# Minibinder design against an Actinomycetes cutinase family protein

The target is a cutinase family protein from Actinomycetes.

Target sequence: MYSALQKKITGKTLSSYKVNYPADLSLTSAAQGNTDLVNHVKSQAAACPNQRFILVGYSQGANVVDNSIGISSAGAVVGSPIVATIPAALEPRVAAVLLFGNPIRAIGKSVTGTYQSRTIDFCAKGDPVCENGGGDVGAHLGYTANADAAATFAAGKV

Starting binder: DEPFDVDEYLAALHAALAARLPDERSREELRAQFEALSDEQKANLAEMAEEGIFNRIIEVRPRQ

Structure prediction before any mutation:
Amino acid sequence: MYSALQKKITGKTLSSYKVNYPADLSLTSAAQGNTDLVNHVKSQAAACPNQRFILVGYSQGANVVDNSIGISSAGAVVGSPIVATIPAALEPRVAAVLLFGNPIRAIGKSVTGTYQSRTIDFCAKGDPVCENGGGDVGAHLGYTANADAAATFAAGKV
Amino acid sequence: DEPFDVDEYLAALHAALAARLPDERSREELRAQFEALSDEQKANLAEMAEEGIFNRIIEVRPRQ
């Protein structure tokens, strides 16, 4: 993912931060990830006034991103309640949201509001995490195939 | 620090999906799907985790 973004985004300086949580599908893990993501955005926005962000989330990580932008993942597969949200004043700093195997999709939810036009949401056919009644668990393991399309989308937003 | 444990993640995902199914037949079908996962598919999950695709914040700044 990151290398695809580097190739497509020119004239900018890129770096990447790995959100600090175990990603073990527990409620505690999701709350930790939600808190760390929001805290990092706030800290970086304060330190670097012209910095923009691309948020990337896969599987439980998609729930973490959903919660962080104010879309509760509670009720979804491995979903959790929101414990932190990116402040409204910083919403313009988030250039793009890239979601893969997003569990809220299986319960009929999606990113809405301010972030909707800046979000791309990949759900592979048969992926039971994001497709209600999906019959192909292997589809949940194949999102490397979407990296180029996601990077093209994100490049158009920065 | 800890390497990503593919089998542990898949076991937890299996349990989370199974808990939402209404009957034993559906749970058996789900179990069969997990049992059919190839080593290549599991290696792909490990690669995604190592690359941090689970959660990344990409920071974009104007040129210095």
């Amino acid at each position: 993912m990151y290398s695809a973004l580097q190739k497509k985004i020119t004239g900018k300086t890129l770096s990447s931060y790995k959100v600090n949580y175990p990603a073990d599908l527990s409620l505690t893990s999701a709350a930790q990830g939600n808190t760390d993501l929001v805290n990092h955005v706030k800290s970086q926005a304060a330190a670097c006034p012209n910095q923009r962000f691309i948020l990337v989330g896969y599987s439980q990580g998609a729930n973490v991103v959903d919660n962080s932008i104010g879309i509760s993942s509670a009720g979804a597969v491995v979903g959790s309640p929101i414990v932190a949200t990116i402040p409204a004043a910083l919403e313009p700093r988030v250039a793009a949201v890239l979601l893969f195997g997003n569990p809220i999709r299986a319960i009929g939810k999606s990113v809405t509001g301010t972030y909707q036009s800046r979000t791309i949401d990949f759900c592979a056919k048969g992926d039971p995490v994001c497709e209600n009644g999906g019959g192909d668990v292997g589809a949940h393991l194949g999102y490397t195939a979407n990296a180029d399309a996601a990077a093209t989308f994100a490049a158009g937003k920065v | 620090d800890e390497p990503f444990d593919v089998d542990e993640y898949l076991a937890a995902l299996h349990a989370a999906l199974a808990a939402r199914l209404p009957d034993e037949r559906s749970r058996e079908e789900l179990r069969a799907q997990f049992e059919a996962l190839s080593d290549e598919q599991k290696a792909n999950l490990a690669e995604m985790a190592e690359e941090g695709i689970f959660n990344r914040i990409i920071e974009v700044r104007p040129r210095q």

All structures and outcomes here are model predictions, and none has been tested in the laboratory.

## The first helix, loops and strand

The first mutant combines R20N, I53W and E59P, and predicted target binding is preserved. Binder Trp53, in the loop before the strand, keeps touching target Phe100 and reaches Met1, Tyr143, Thr144 and Ala147. On the strand, Pro59 retains a backbone hydrogen bond to target Ser15 but loses glutamate's side-chain bonds to Ser15 and His40. In the first helix, Asn20 loses arginine's bond to the target Gly75 backbone. Gains and losses may cancel, and the starting design remains the running best.

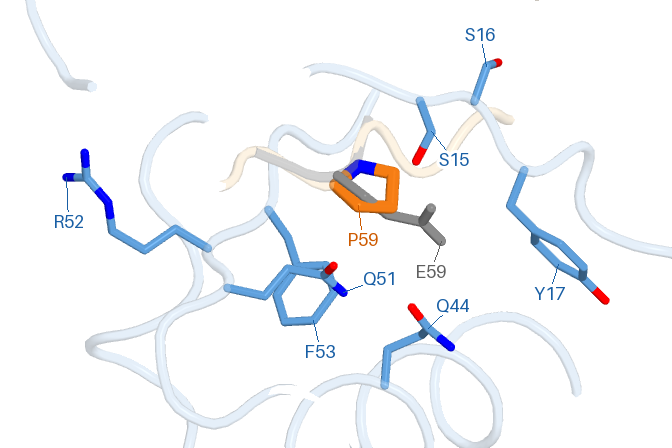
E59P near target Ser15, Gln51 and Phe53, with the old side chain in gray, the new one in orange and target residues in blue. Here and below, any dashes link polar atoms that lie close in one sampled model; only those that persist from model to model count as bonds in the text.

Carrying Y9E, L10K and L13T, the modelled complex appears far less stable than the running best. These first-helix positions originally pack against target Leu25, Leu141 and Val129. Binder Glu9 has no consistent contact, Lys10 touches target Ala23 instead of Leu141, and Thr13 meets target Asp24 and Leu25. Making a hydrophobic face polar probably explains the drop, though no single mutation can be blamed.

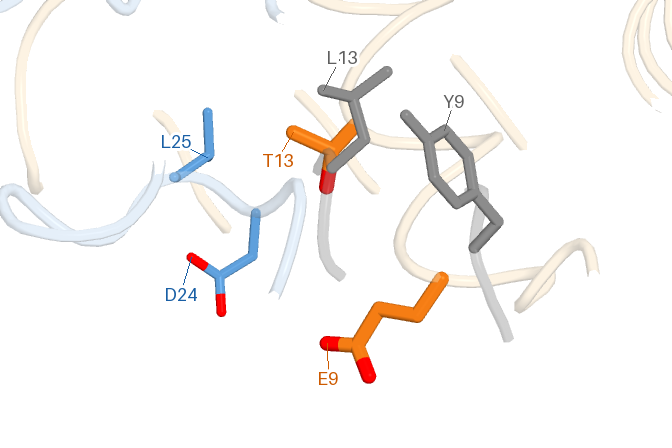
Y9E and L13T near target Asp24 and Leu25, with the old binder overlaid on the new pose.

After L37F, F54R and V60Y, the binder is predicted to bind about as before. Its loop residue Phe37 keeps target Val137 and Leu141 and adds Gly138. On the strand, Tyr60 adds packing on target Arg52 and Ala95. Binder Arg54, however, leaves target Ala23 and Tyr58 and lies near the similarly charged target Lys18, which may offset the extra packing. The set is not kept.

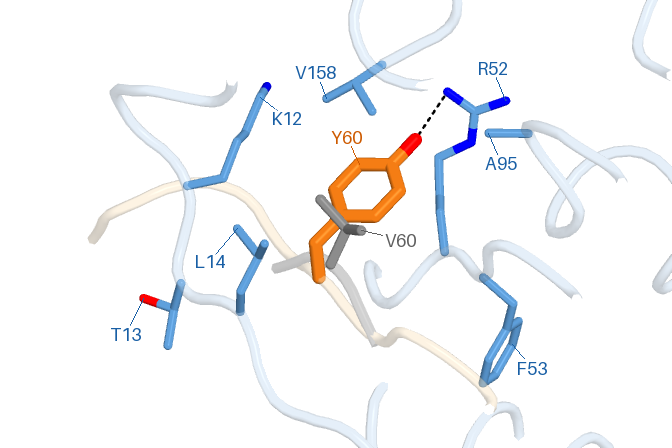
V60Y among target Lys12, Leu14, Arg52, Ala95 and Val158.

With L13V in place, the binder matches the running best in the predictions. Leucine at this helix position packs on target Leu25 and Val129, while the shorter valine only grazes them. Those contacts seem dispensable, but the mutation brings no gain and is dropped.

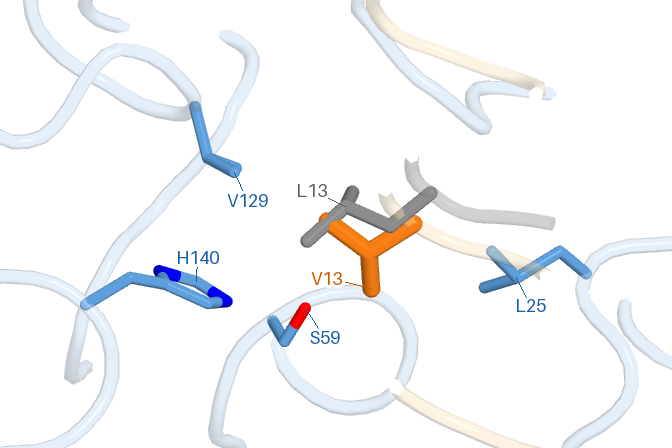
L13V beside target Leu25 and Val129.

Mutant R63L leaves predicted binding essentially unchanged. In the binder's tail, leucine keeps arginine's contact with target Gly11 and adds Lys12. The positive charge appears unnecessary here, and the running best stands.

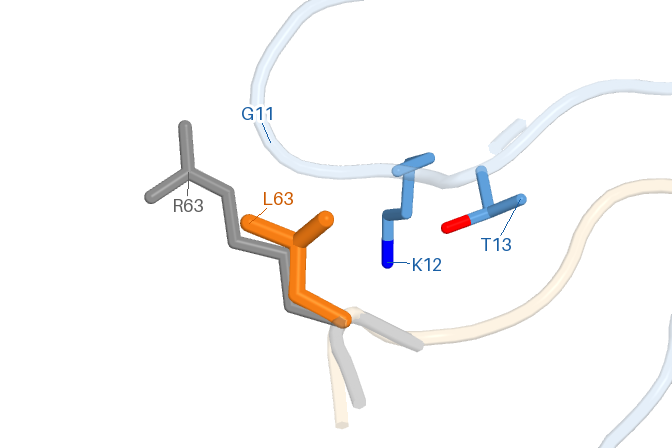
R63L beside target Gly11, Lys12 and Thr13.

## The middle of the strand

Carrying I57Y, the modelled complex appears less stable than the running best. Binder Ile57 forms a backbone bond with target Tyr17 and packs among Tyr17, Val19, Leu37, His40, Phe53 and Leu55. Tyrosine keeps the bond and gains target Val41, but loses Val19 and Leu37. Nearby, binder Asn55 and Glu59 each lose a hydrogen bond, suggesting that the ring is too bulky for this largely hydrophobic pocket.

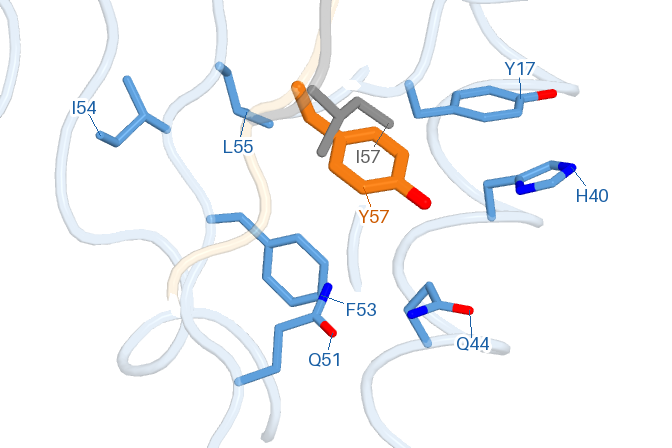
I57Y among target Tyr17, His40, Phe53 and Leu55.

After I57V, the binder is expected to bind much as before. Valine retains all of isoleucine's partners except target Val19. A compact, branched hydrophobic side chain therefore seems sufficient. Ile57 stays in the running best.

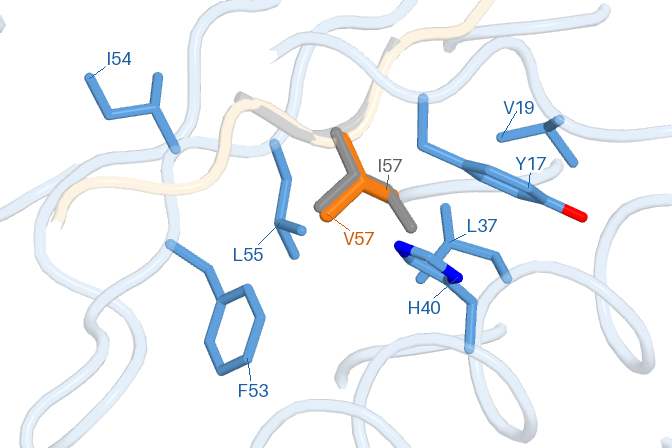
I57V among target Tyr17, Val19, Leu37, His40, Phe53 and Leu55.

## The helices facing target Tyr58

With Y9F in place, the binder is predicted to outperform the running best by a large margin. Removing the hydroxyl from this first-helix residue sacrifices a hydrogen bond to target Ser59, but the ring keeps target Leu25 and now packs on Tyr58. Binder Leu13 also shifts from target Val129 to His140. The site plausibly favors a wholly nonpolar ring, since burying a hydroxyl carries a desolvation cost that one hydrogen bond may not repay. This mutant becomes the running best.

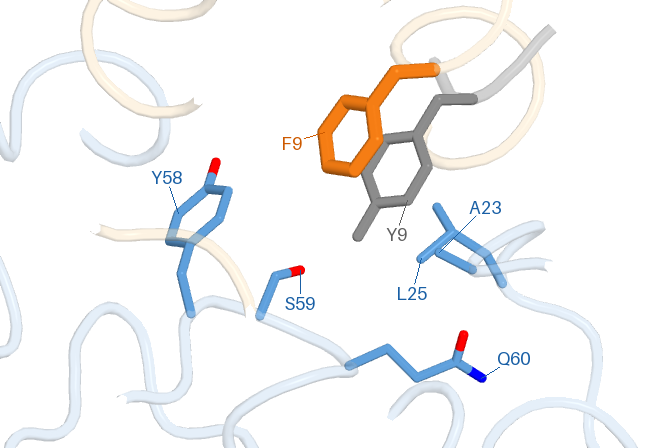
Y9F near target Leu25, Tyr58 and Ser59.

Mutant N44Y diminishes predicted target binding. In the binder's third helix, Asn44 only brushes target Leu141 and Thr144. Tyrosine packs on target Tyr58, Leu141 and Tyr143 and hydrogen-bonds to the Tyr143 backbone. Meanwhile, binder Leu10 loses target Leu141, and binder Glu47 loses target Thr144. The ring may displace useful packing, though the contacts alone do not settle the cause. The mutation is dropped.

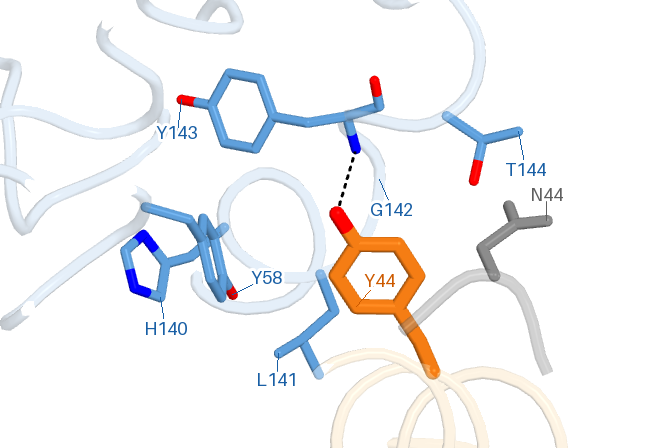
N44Y beside target Tyr58, Leu141 and Tyr143.

## The loop into the strand and the surrounding helices

Carrying I53M, F54L and E59N, the modelled complex appears more stable than the running best. Binder Met53 trades target Tyr58 for Met1, Tyr143 and Ala147 while keeping Phe100, and its flexible nonpolar chain probably suits that patch. Binder Leu54 still packs on target Tyr58 and makes a backbone bond to it. On the strand, Asn59 keeps the bonds to target Ser15 and His40 and adds one to Gln51. Their separate contributions are unknown, and all three mutations join Y9F in the new running best.

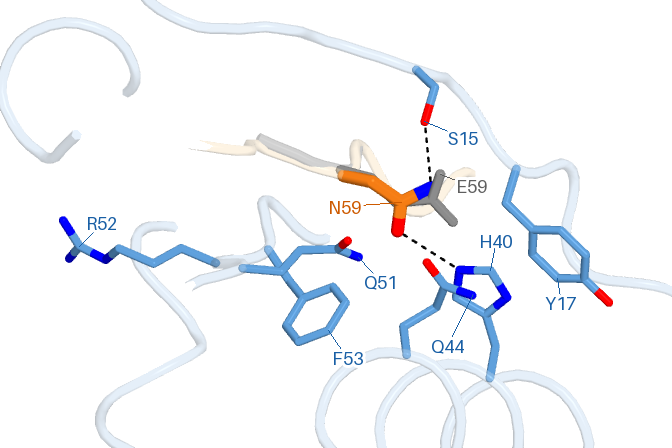
E59N near target Ser15, His40 and Gln51.

After F34L, the binder is predicted to bind as before. Both side chains pack on target Val137 from the second helix, so an aromatic ring seems optional. The running best keeps Phe34.

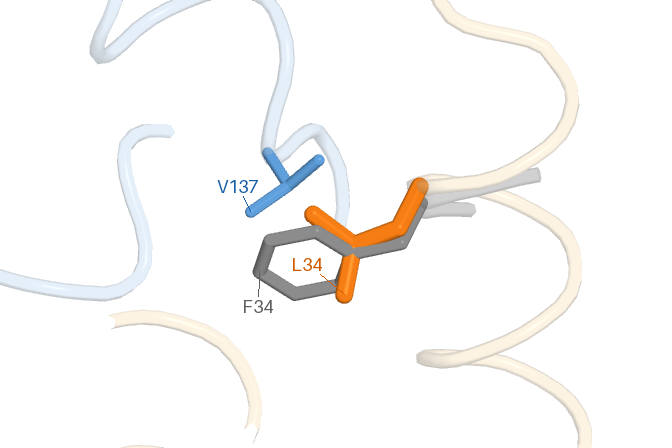
F34L against target Val137.

With A16T, E47H and N55V in place, the binder underperforms the running best in the predictions. In the helices, binder Thr16 gains packing on target Val78, and His47 keeps the contact with target Thr144. At the start of the strand, Asn55 bonds to target Tyr21 and the backbones of Val19 and Val56. Valine loses all these bonds, along with packing on target Val64. That loss is the likeliest cause, although N55V is not tested alone.

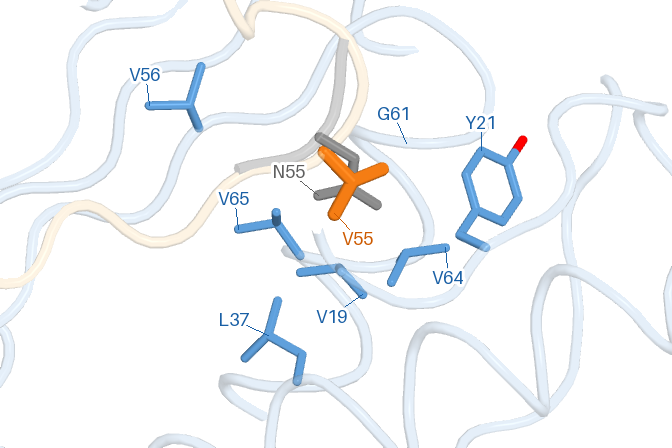
N55V among target Val19, Tyr21, Val56, Gly61 and Val64.

Mutant E47D, M53N, I57E sharply diminishes predicted binding. Binder Asp47 no longer holds target Thr144, and Asn53 retains only target Met1 from methionine's patch. Binder Glu57 hydrogen-bonds to target His40 but loses Val19, Leu37, Phe53 and Leu55. A charge in this pocket is probably costly, and the lost packing at binder position 53 may add to the damage.

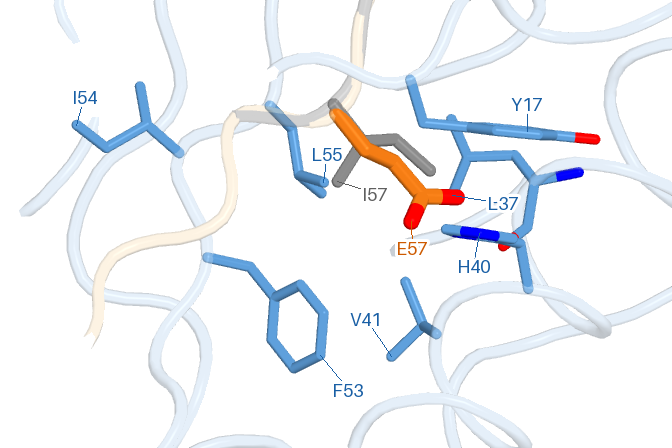
I57E among target Tyr17, Leu37, His40, Phe53 and Leu55.

Carrying L45Q, M53Q and R63H, the modelled complex appears less stable than the running best. In the third helix, Gln45 keeps target Tyr58 and Leu141 and adds a hydrogen bond to Tyr58. Binder His63 stays on target Gly11, adding a backbone bond. Binder Gln53 bonds to the target Tyr143 backbone but stops packing on that residue and Phe100. The new bonds may not compensate for putting polar amides against hydrophobic surfaces. The running best is unchanged.

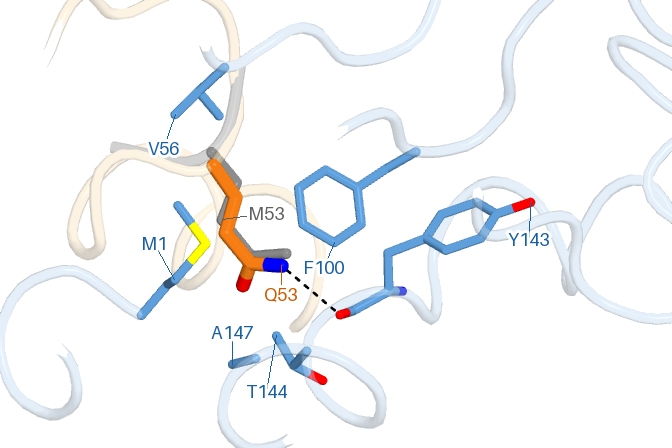
M53Q near target Met1, Phe100, Tyr143 and Ala147.

## The chain ends and the helices

After E2Q, the binder is expected to bind as before. Near the binder's N-terminus, glutamate and glutamine both make only glancing contact with target Lys18, so the charge probably matters little. Glu2 is retained.

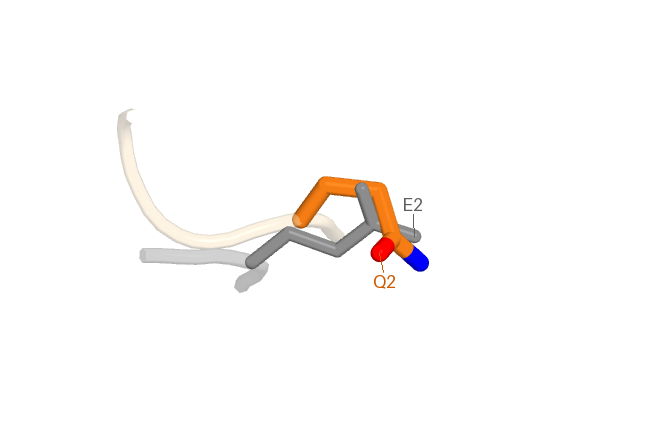
E2Q, with no target residue close enough to be drawn.

With R63A in place, the binder is predicted to match the running best. Alanine still touches target Gly11 and forms a backbone bond with it. As with leucine earlier, the tail seems indifferent to losing arginine, and the mutation is not adopted.

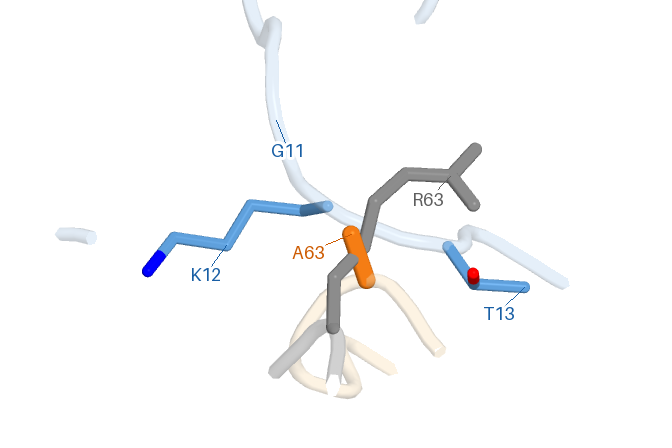
R63A beside target Gly11, Lys12 and Thr13.

Mutant R61N preserves predicted binding. Near the strand's end, asparagine keeps the backbone bond to target Thr13 and the packing on Gln51. An added hydrogen bond to target Gln51 brings no clear benefit, so Arg61 stays.

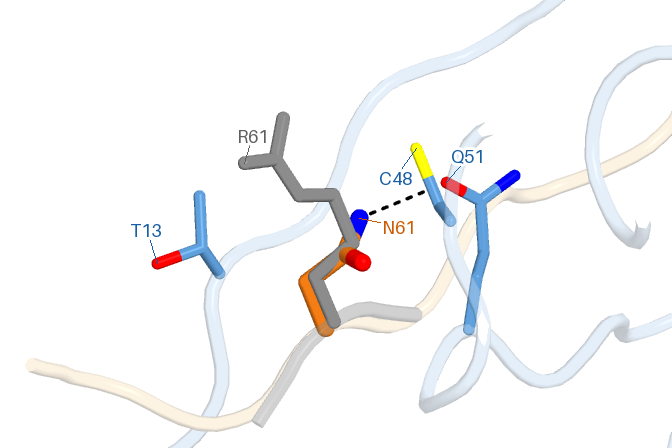
R61N near target Thr13, Cys48 and Gln51.

Carrying E51D, the modelled complex appears as stable as the running best. In the third helix, either acid hydrogen-bonds to target Ser3 and the backbone of Met1 and Tyr2. Aspartate adds packing on target Met1 and Ser3, but either length seems to serve, and Glu51 is kept.

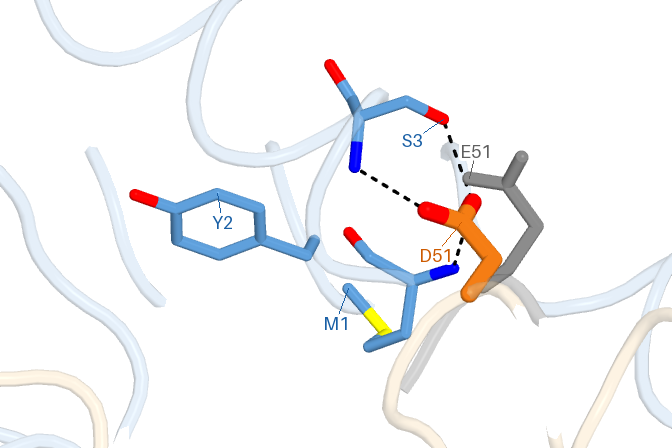
E51D beside target Met1, Tyr2 and Ser3.

After L17Y, V60A and R61I, the binder is predicted to bind about as before. In the first helix, Tyr17 keeps target Val77 and Pro128 and adds a bond to the Pro128 backbone. Binder Ala60 loses packing on target Lys12, Leu14, Arg52, Ile54 and Val158, yet Ala60 and Ile61 keep their backbone bonds to target Arg52 and Thr13. Backbone pairing may matter most here, or the tyrosine may mask a loss. The set is not adopted.

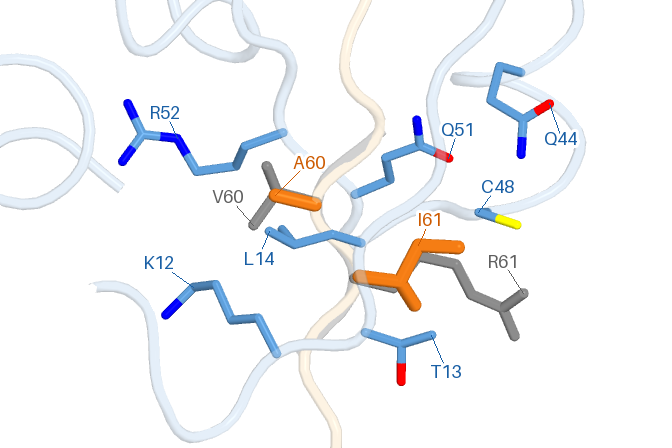
V60A and R61I near target Lys12, Thr13, Leu14, Gln51 and Arg52.

## The interface as a whole

The best design carries Y9F, I53M, F54L and E59N. It is predicted to bind far better than the starting design, with a confidently modelled interface.

Final binder: DEPFDVDEFLAALHAALAARLPDERSREELRAQFEALSDEQKANLAEMAEEGMLNRIINVRPRQ

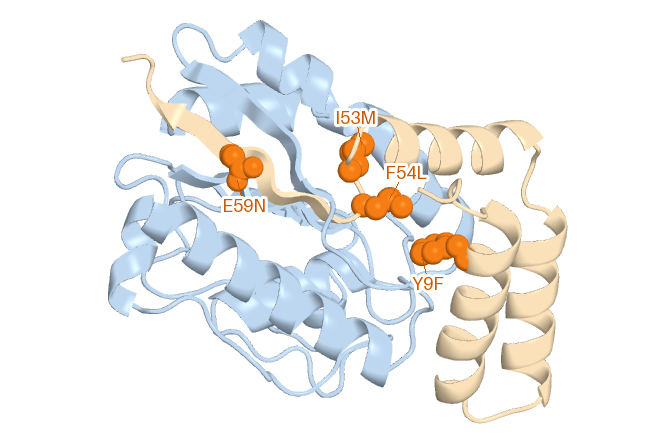
The final complex, with the target in pale blue, the binder in pale orange and side chains that differ from the start as orange spheres.

The predictions favor a binder whose strand pairs with the target backbone on both sides while its helices cover hydrophobic patches. The clearest preference is for phenylalanine over tyrosine at binder position 9, against target Leu25 and Tyr58. Binder position 57 favors isoleucine or valine in the pocket around target Leu37, Phe53 and Leu55.

Combined mutants suggest further preferences. Binder position 53 suits a sizeable hydrophobic residue such as methionine against target Phe100 and Tyr143, accompanied in the best design by binder Leu54 and Asn59. Binder Asn55 appears valuable for its hydrogen bonds, and nonpolar residues seem preferable at binder positions 10 and 45, beside target Leu141. Binder positions 2, 34, 51, 61 and 63 tolerate the single mutations tried.

The predictions argue against tyrosine at binder positions 44 and 57 and, less directly, against a polar first-helix face, amides at 53 and charge at 57. Extra hydrogen bonds do not appear to make up for lost hydrophobic packing at these sites.